# Replacements in a nanobody against a BrnT family toxin

The starting design is a 121-residue nanobody whose three binding loops, CDR1 to CDR3, sit against strands, loops and a helix of a bacterial BrnT family toxin. All structures and binding effects here are computed, and none has been tested experimentally.

Target sequence: MSAFEYDEAKSQANLEKHGISFSDAQAIWADPDALEVQARSEDEPRFLVIGMIGQKHWSAVVTYRGTITRLISVRRSRKSEVYLYES

Starting nanobody: QVQLQESGGGLEQPGGSLRLSCATSGVLSRFAEVGWYRQAPGKQRELVATFYLFGGIDYADFVEGRFTISRDNAKNTVYLQMNGLRPEDTAVYYCHAILVRRAGGPIYEYWGQGTQVTVSS

Numbering is sequential along each chain, and residues are the nanobody's unless labelled as the target's. Ala32, Leu53, Phe54 and Val100 gather around target Val37. Arg30 rests on target Leu84 and Tyr52 on target Arg40, while Arg101 and Ala103 form backbone hydrogen bonds with target Glu36 and Ala34, respectively. This design is the first lead.

## Glycine 55 to isoleucine, arginine 102 to asparagine

Q: Glycine 55 to isoleucine with arginine 102 to asparagine would impair recognition of the target. True?

A: True, recognition is predicted to suffer, so the starting design stays. Gly55 only grazes target Arg40, and Arg102 skims target Pro32 through Glu36. The variant cannot be placed reliably, leaving the loss unexplained.

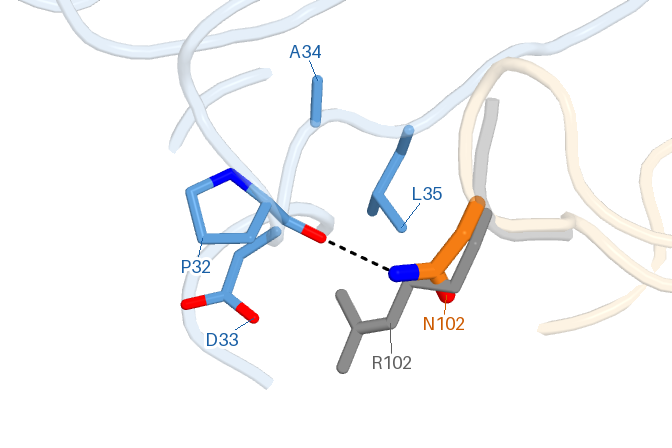
Arginine 102 (gray) to asparagine (orange), with target Pro32 through Leu35 in blue. Dashes in these pictures mark polar contacts in a single prediction; the text counts only contacts that most of the models share.

## Phenylalanine 54 to valine, arginine 102 to glycine

Q: Do phenylalanine 54 to valine and arginine 102 to glycine reduce affinity?

A: Yes, predicted affinity falls sharply. In the current lead, Phe54 of CDR2 nestles between target strand residues Val37 and Leu48 and helix residues Ser80, Glu81 and Leu84. Valine may be too short to span them, but the variant has no dependable pose, and glycine could also loosen CDR3.

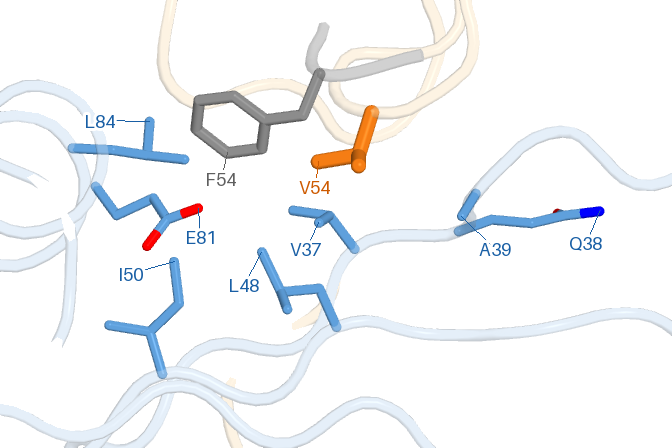
Phenylalanine 54 to valine, with target Val37, Leu48 and Leu84.

## Glycine 55 to tryptophan

Q: Relative to the current lead, would glycine 55 to tryptophan be expected to raise or lower binding?

A: Raise it, most likely, and this variant becomes the current lead. Where glycine hardly reaches the target, the broad tryptophan ring lies against target Gln38, Ala39 and Leu48. The added contact plausibly helps in this setting.

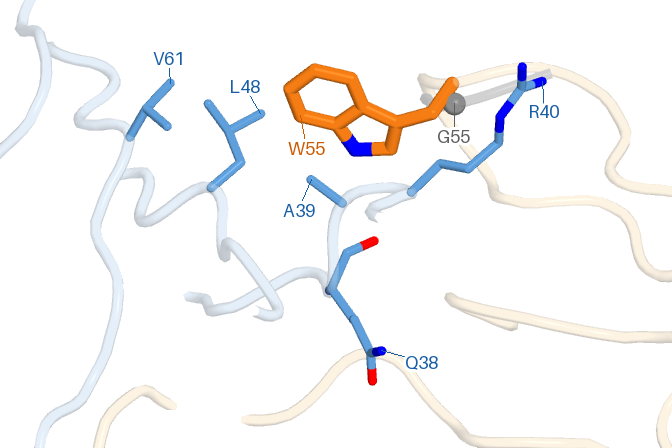
Glycine 55 to tryptophan, with target Gln38, Ala39 and Leu48.

## Arginine 30 to methionine, phenylalanine 54 to leucine

Q: Arginine 30 to methionine with phenylalanine 54 to leucine would impair recognition. True?

A: True, modelled recognition is severely impaired, and no reliable pose emerges. Methionine cannot reproduce the hydrogen bonds from Arg30 to target Ser87 and the target Leu84 backbone. Leucine remains hydrophobic but lacks the flat ring of Phe54. Either loss could be responsible.

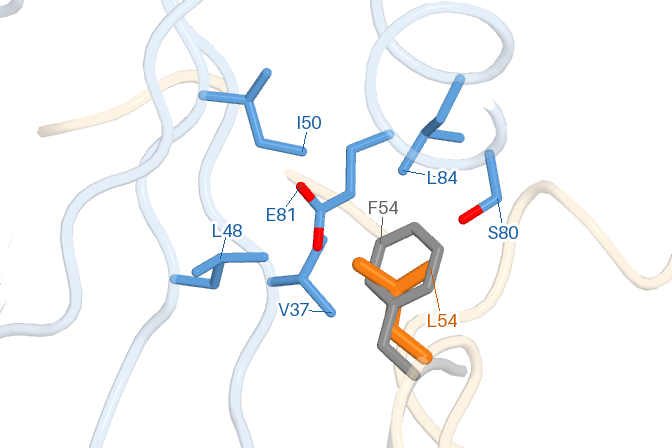
Phenylalanine 54 to leucine, with target Val37, Leu48, Ile50 and Leu84.

## Tyrosine 52 to lysine, phenylalanine 54 to asparagine

Q: Do tyrosine 52 to lysine and phenylalanine 54 to asparagine reduce affinity?

A: Yes, computed affinity drops steeply, and the variant's placement is uncertain. Lysine may repel target Arg40, against which Tyr52 rests, and polar asparagine probably suits the largely hydrophobic Phe54 site poorly.

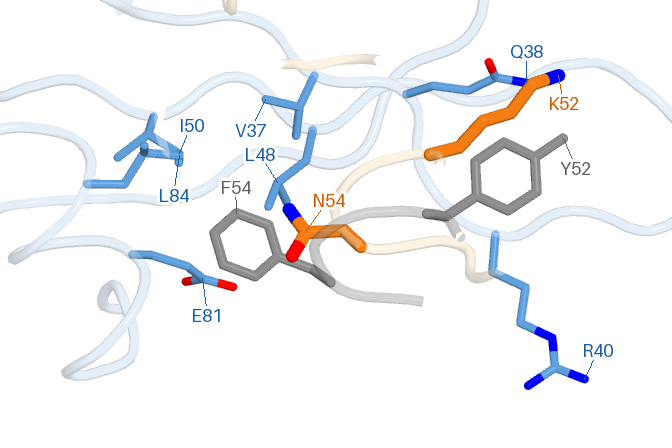
Tyrosine 52 to lysine and phenylalanine 54 to asparagine, with target Val37, Arg40 and Leu48.

## Alanine 103 to leucine, isoleucine 107 to threonine

Q: Would alanine 103 to leucine with isoleucine 107 to threonine be expected to raise or lower binding?

A: Most likely raise it, and both replacements carry forward. Leu103 keeps the backbone bond to target Ala34 and extends to target Trp29, Glu36 and Val49. Position 107 has no lasting contact before or after, so hydrophobic packing by leucine is the likelier cause, though it is not tested alone.

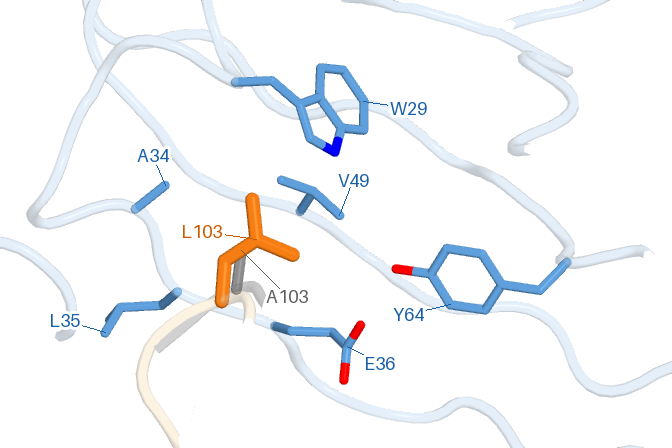
Alanine 103 to leucine, with target Trp29, Ala34, Glu36 and Val49.

## Glutamate 33 to arginine

Q: Glutamate 33 to arginine would impair recognition. True?

A: Not true; predicted recognition improves, giving a new lead. Glu33 in CDR1 has no steady partner, whereas arginine, a longer hydrogen-bond donor, bonds to and lies against target Gln38. This apparently outweighs the hydrogen bonds lost from Trp55 to target Gln38 and from Ile57 to target Arg40.

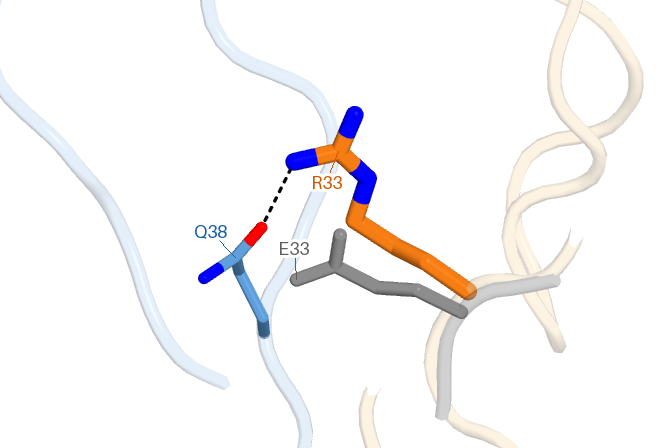
Glutamate 33 to arginine, with target Gln38.

## Serine 29 to isoleucine, aspartate 58 to tyrosine

Q: Do serine 29 to isoleucine and aspartate 58 to tyrosine reduce affinity?

A: Yes, a large reduction is predicted. Neutral tyrosine gives up the salt bridge between Asp58 and target Arg40. Positions 29 and 30 also lose touch with target Leu84, although Phe31 gains contact there. The lost charge pair and the CDR1 rearrangement may both contribute.

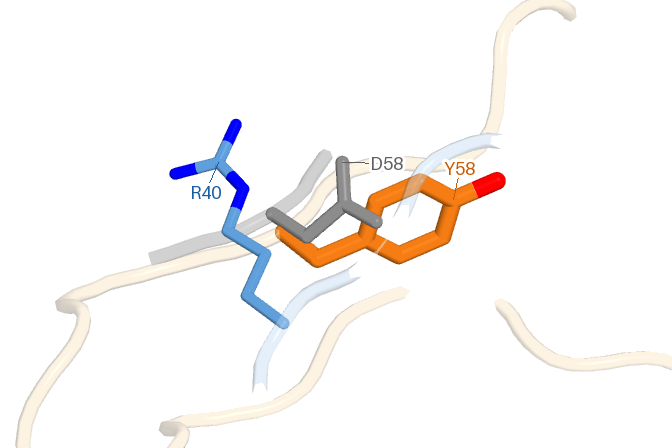
Aspartate 58 to tyrosine, with target Arg40.

## Arginine 33 to glutamate, leucine 103 to tyrosine

Q: Would arginine 33 to glutamate with leucine 103 to tyrosine be expected to raise or lower binding?

A: Lower it, most likely by a lot. Glutamate undoes the earlier gain at target Gln38. Tyr103 keeps the backbone bond but loses target Val49, perhaps because its ring fits less well than leucine.

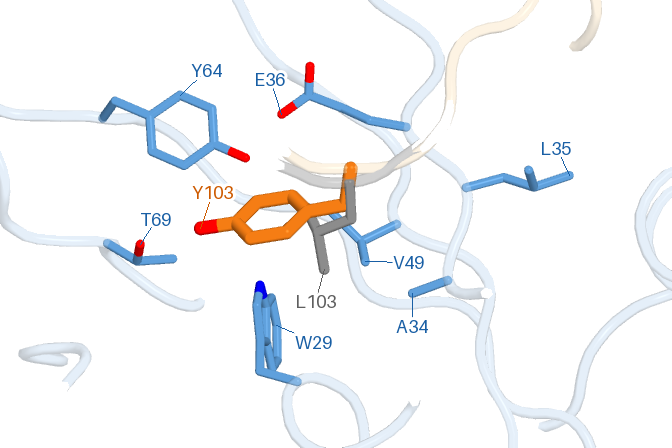
Leucine 103 to tyrosine, with target Trp29, Ala34 and Val49.

## Phenylalanine 54 to asparagine

Q: Phenylalanine 54 to asparagine alone would impair recognition. True?

A: True, predicted recognition is greatly impaired. Asparagine retains none of the ring's contacts, and Trp55 and Arg101 lose some packing too. This single replacement suggests that Phe54 anchors the interface.

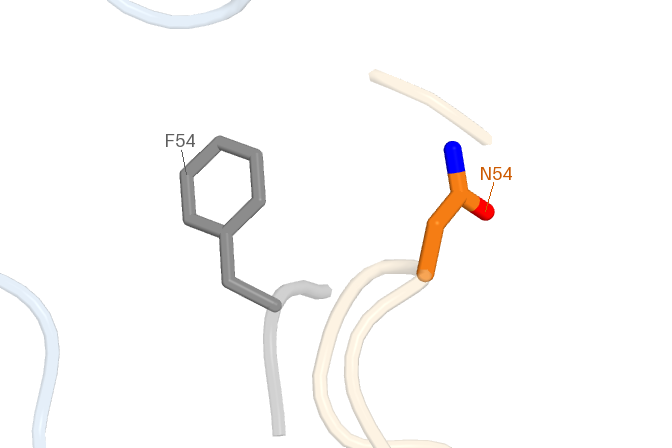
Phenylalanine 54 to asparagine, with the old binder laid onto the new pose.

## Phenylalanine 54 to lysine

Q: Does phenylalanine 54 to lysine reduce affinity?

A: Yes, modelled affinity is far lower. Lysine merely brushes target Ser80, and Trp55 loses target Val37, Ala39 and Arg40. Burying a charge where the ring sits is probably too costly.

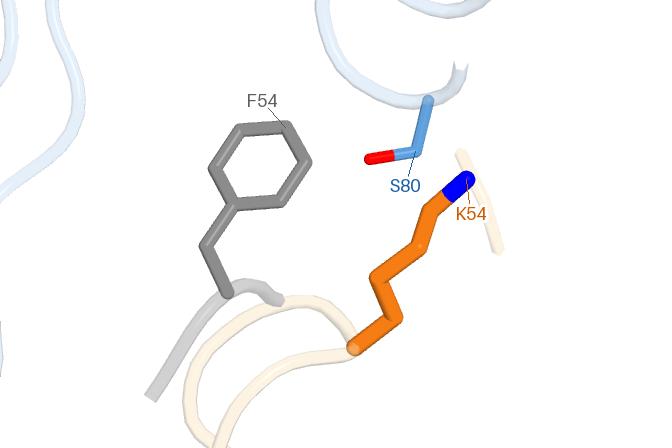
Phenylalanine 54 to lysine near target Ser80, with the old binder laid onto the new pose.

## Tyrosine 52 to methionine, isoleucine 98 to methionine

Q: Would tyrosine 52 to methionine with isoleucine 98 to methionine be expected to raise or lower binding?

A: Lower it, most likely. Position 52 keeps target Arg40 but loses target Ala39. Target Gln38 loses its faint contact with position 98 and its hydrogen bond with Arg33. A ring at 52 may support this region better than a flexible chain.

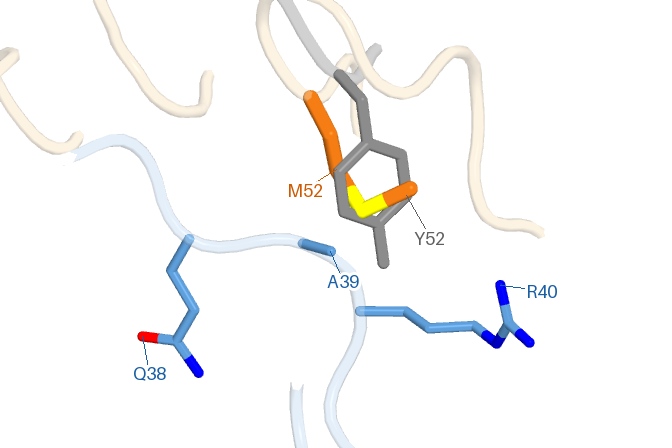
Tyrosine 52 to methionine, with target Gln38, Ala39 and Arg40.

## Tyrosine 52 to phenylalanine, tryptophan 55 to glycine

Q: Tyrosine 52 to phenylalanine with tryptophan 55 to glycine would impair recognition. True?

A: Not true; computed recognition stays about steady, and the current lead remains. Phe52 keeps tyrosine's contacts and adds target Gln38, suggesting the hydroxyl is dispensable. The tryptophan packing disappears, but Ile57 regains its backbone hydrogen bond to target Arg40, perhaps compensating.

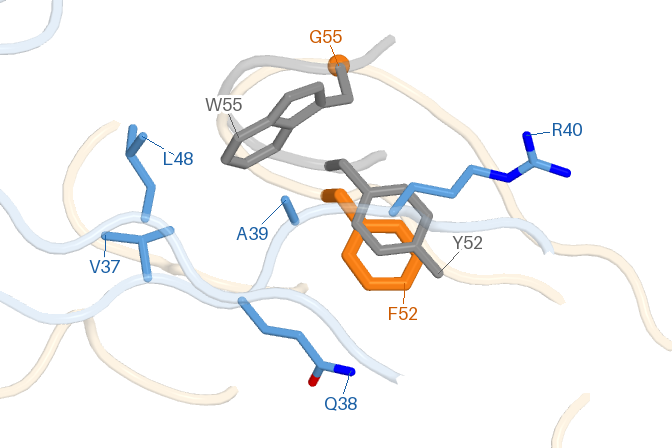
Tyrosine 52 to phenylalanine and tryptophan 55 to glycine, with target Val37 through Arg40 and Leu48.

## Arginine 102 to methionine

Q: Does arginine 102 to methionine reduce affinity?

A: No, predicted affinity is about the same, and arginine stays. Methionine rests against target Asp33, replacing a salt bridge there and a hydrogen bond to the target Pro32 backbone. Those polar links seem to offer little net advantage.

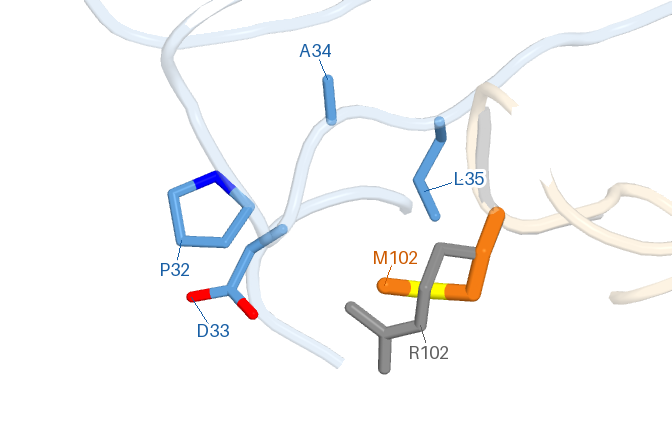
Arginine 102 to methionine, with target Pro32 and Asp33.

## Tryptophan 55 to glycine

Q: Would tryptophan 55 to glycine alone be expected to raise or lower binding?

A: Neither; it would likely leave binding unchanged, and Trp55 stays. The ring's packing and the Arg33 hydrogen bond vanish, but Tyr52, Phe54 and Ile57 gain contacts with target Gln38, Ile50 and Arg40, respectively. Tryptophan's earlier advantage appears to depend on the surrounding sequence.

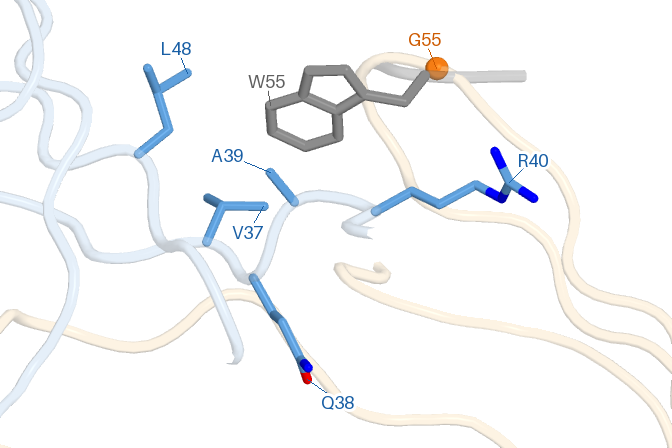
Tryptophan 55 to glycine, with target Val37 through Arg40 and Leu48.

## Leucine 28 to isoleucine, glycine 104 to proline

Q: Leucine 28 to isoleucine with glycine 104 to proline would impair recognition. True?

A: Not true; recognition is predicted to improve, and both join the current lead. Neither position steadily touches the target before or after. Ala32 gains target Gln38, while Arg102 loses its salt bridge and Leu103 loses target Trp29. These contacts do not explain the gain, though proline might usefully stiffen CDR3.

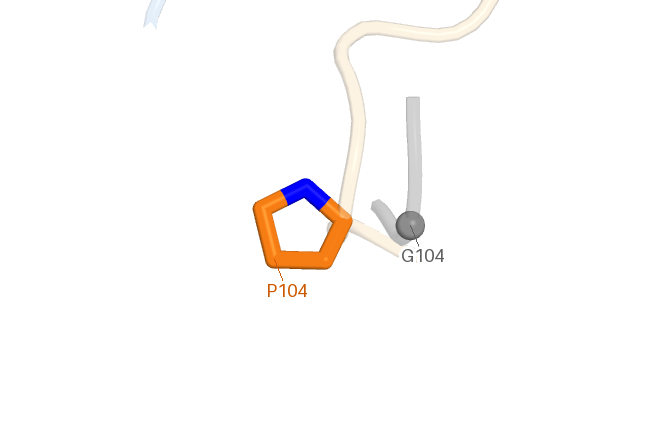
Glycine 104 to proline in close-up.

## Arginine 30 to histidine, leucine 103 to lysine

Q: Do arginine 30 to histidine and leucine 103 to lysine reduce affinity?

A: Yes, expected affinity falls greatly. The shorter histidine loses the hydrogen bond and close packing with target Leu84. Lysine brings charge to a mostly hydrophobic patch, losing leucine's packing and the backbone bond to target Ala34. Either could drive the decline.

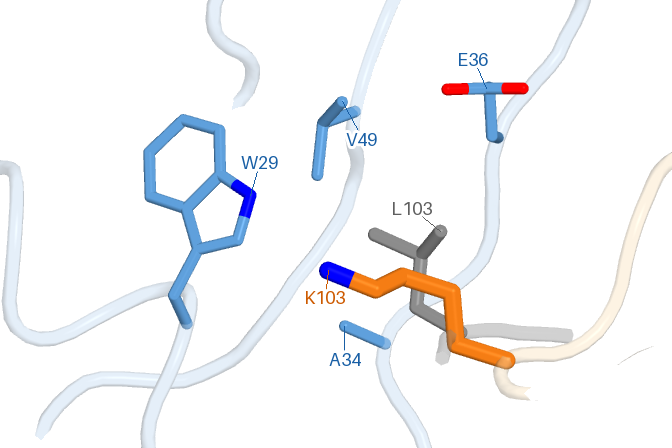
Leucine 103 to lysine, with target Trp29, Ala34 and Val49.

## Isoleucine 57 to valine

Q: Would isoleucine 57 to valine be expected to raise or lower binding?

A: Neither, most likely, so the current lead stands. Both residues only graze target Arg40, so the extra carbon probably matters little.

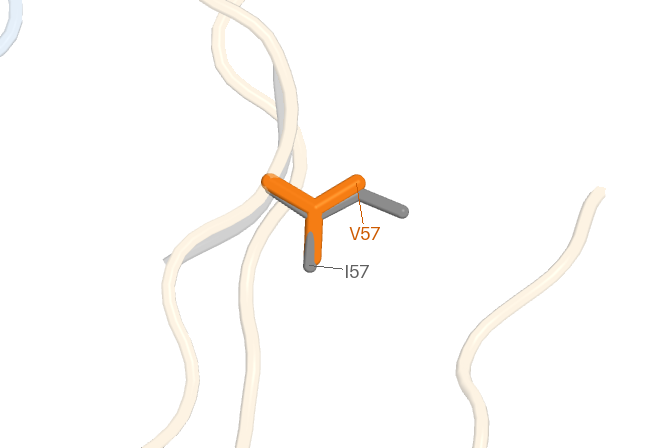
Isoleucine 57 to valine in close-up.

## The overall best design

The best design carries Ile28, Arg33, Trp55, Leu103, Pro104 and Thr107. It is predicted to bind far better than the start, with a confidently modelled interface.

Final nanobody: QVQLQESGGGLEQPGGSLRLSCATSGVISRFARVGWYRQAPGKQRELVATFYLFWGIDYADFVEGRFTISRDNAKNTVYLQMNGLRPEDTAVYYCHAILVRRLPGPTYEYWGQGTQVTVSS

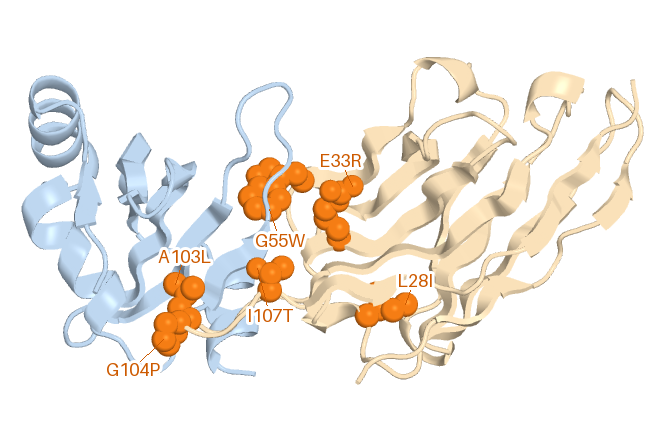
The final complex, with the target pale blue, the binder pale orange and side chains that differ from the start as orange spheres.

## What this target wants from a binder

The predictions favor a hydrophobic center, with phenylalanine at 54 between target Val37, Leu48 and Leu84, supported by Leu53 and Val100. In CDR3 they favor backbone pairing through 101 and 103, with arginine at 101 meeting target Glu36 and a medium-sized aliphatic side chain at 103.

Around that center, the favored designs have Arg30 at target Leu84, Arg33 at target Gln38, and both Asp58 and an aromatic residue at 52 beside target Arg40. Trp55 helps in one setting and is dispensable in another, while Ile28 and Pro104 are favored as a pair. Valine at 57 and methionine at 102 are tolerated.

Above all, the predictions argue against polar or charged residues at 54. Less directly, paired replacements also caution against smaller aliphatic residues there, lysine or tyrosine at 103, and giving up Arg30, Asp58 or the ring at 52.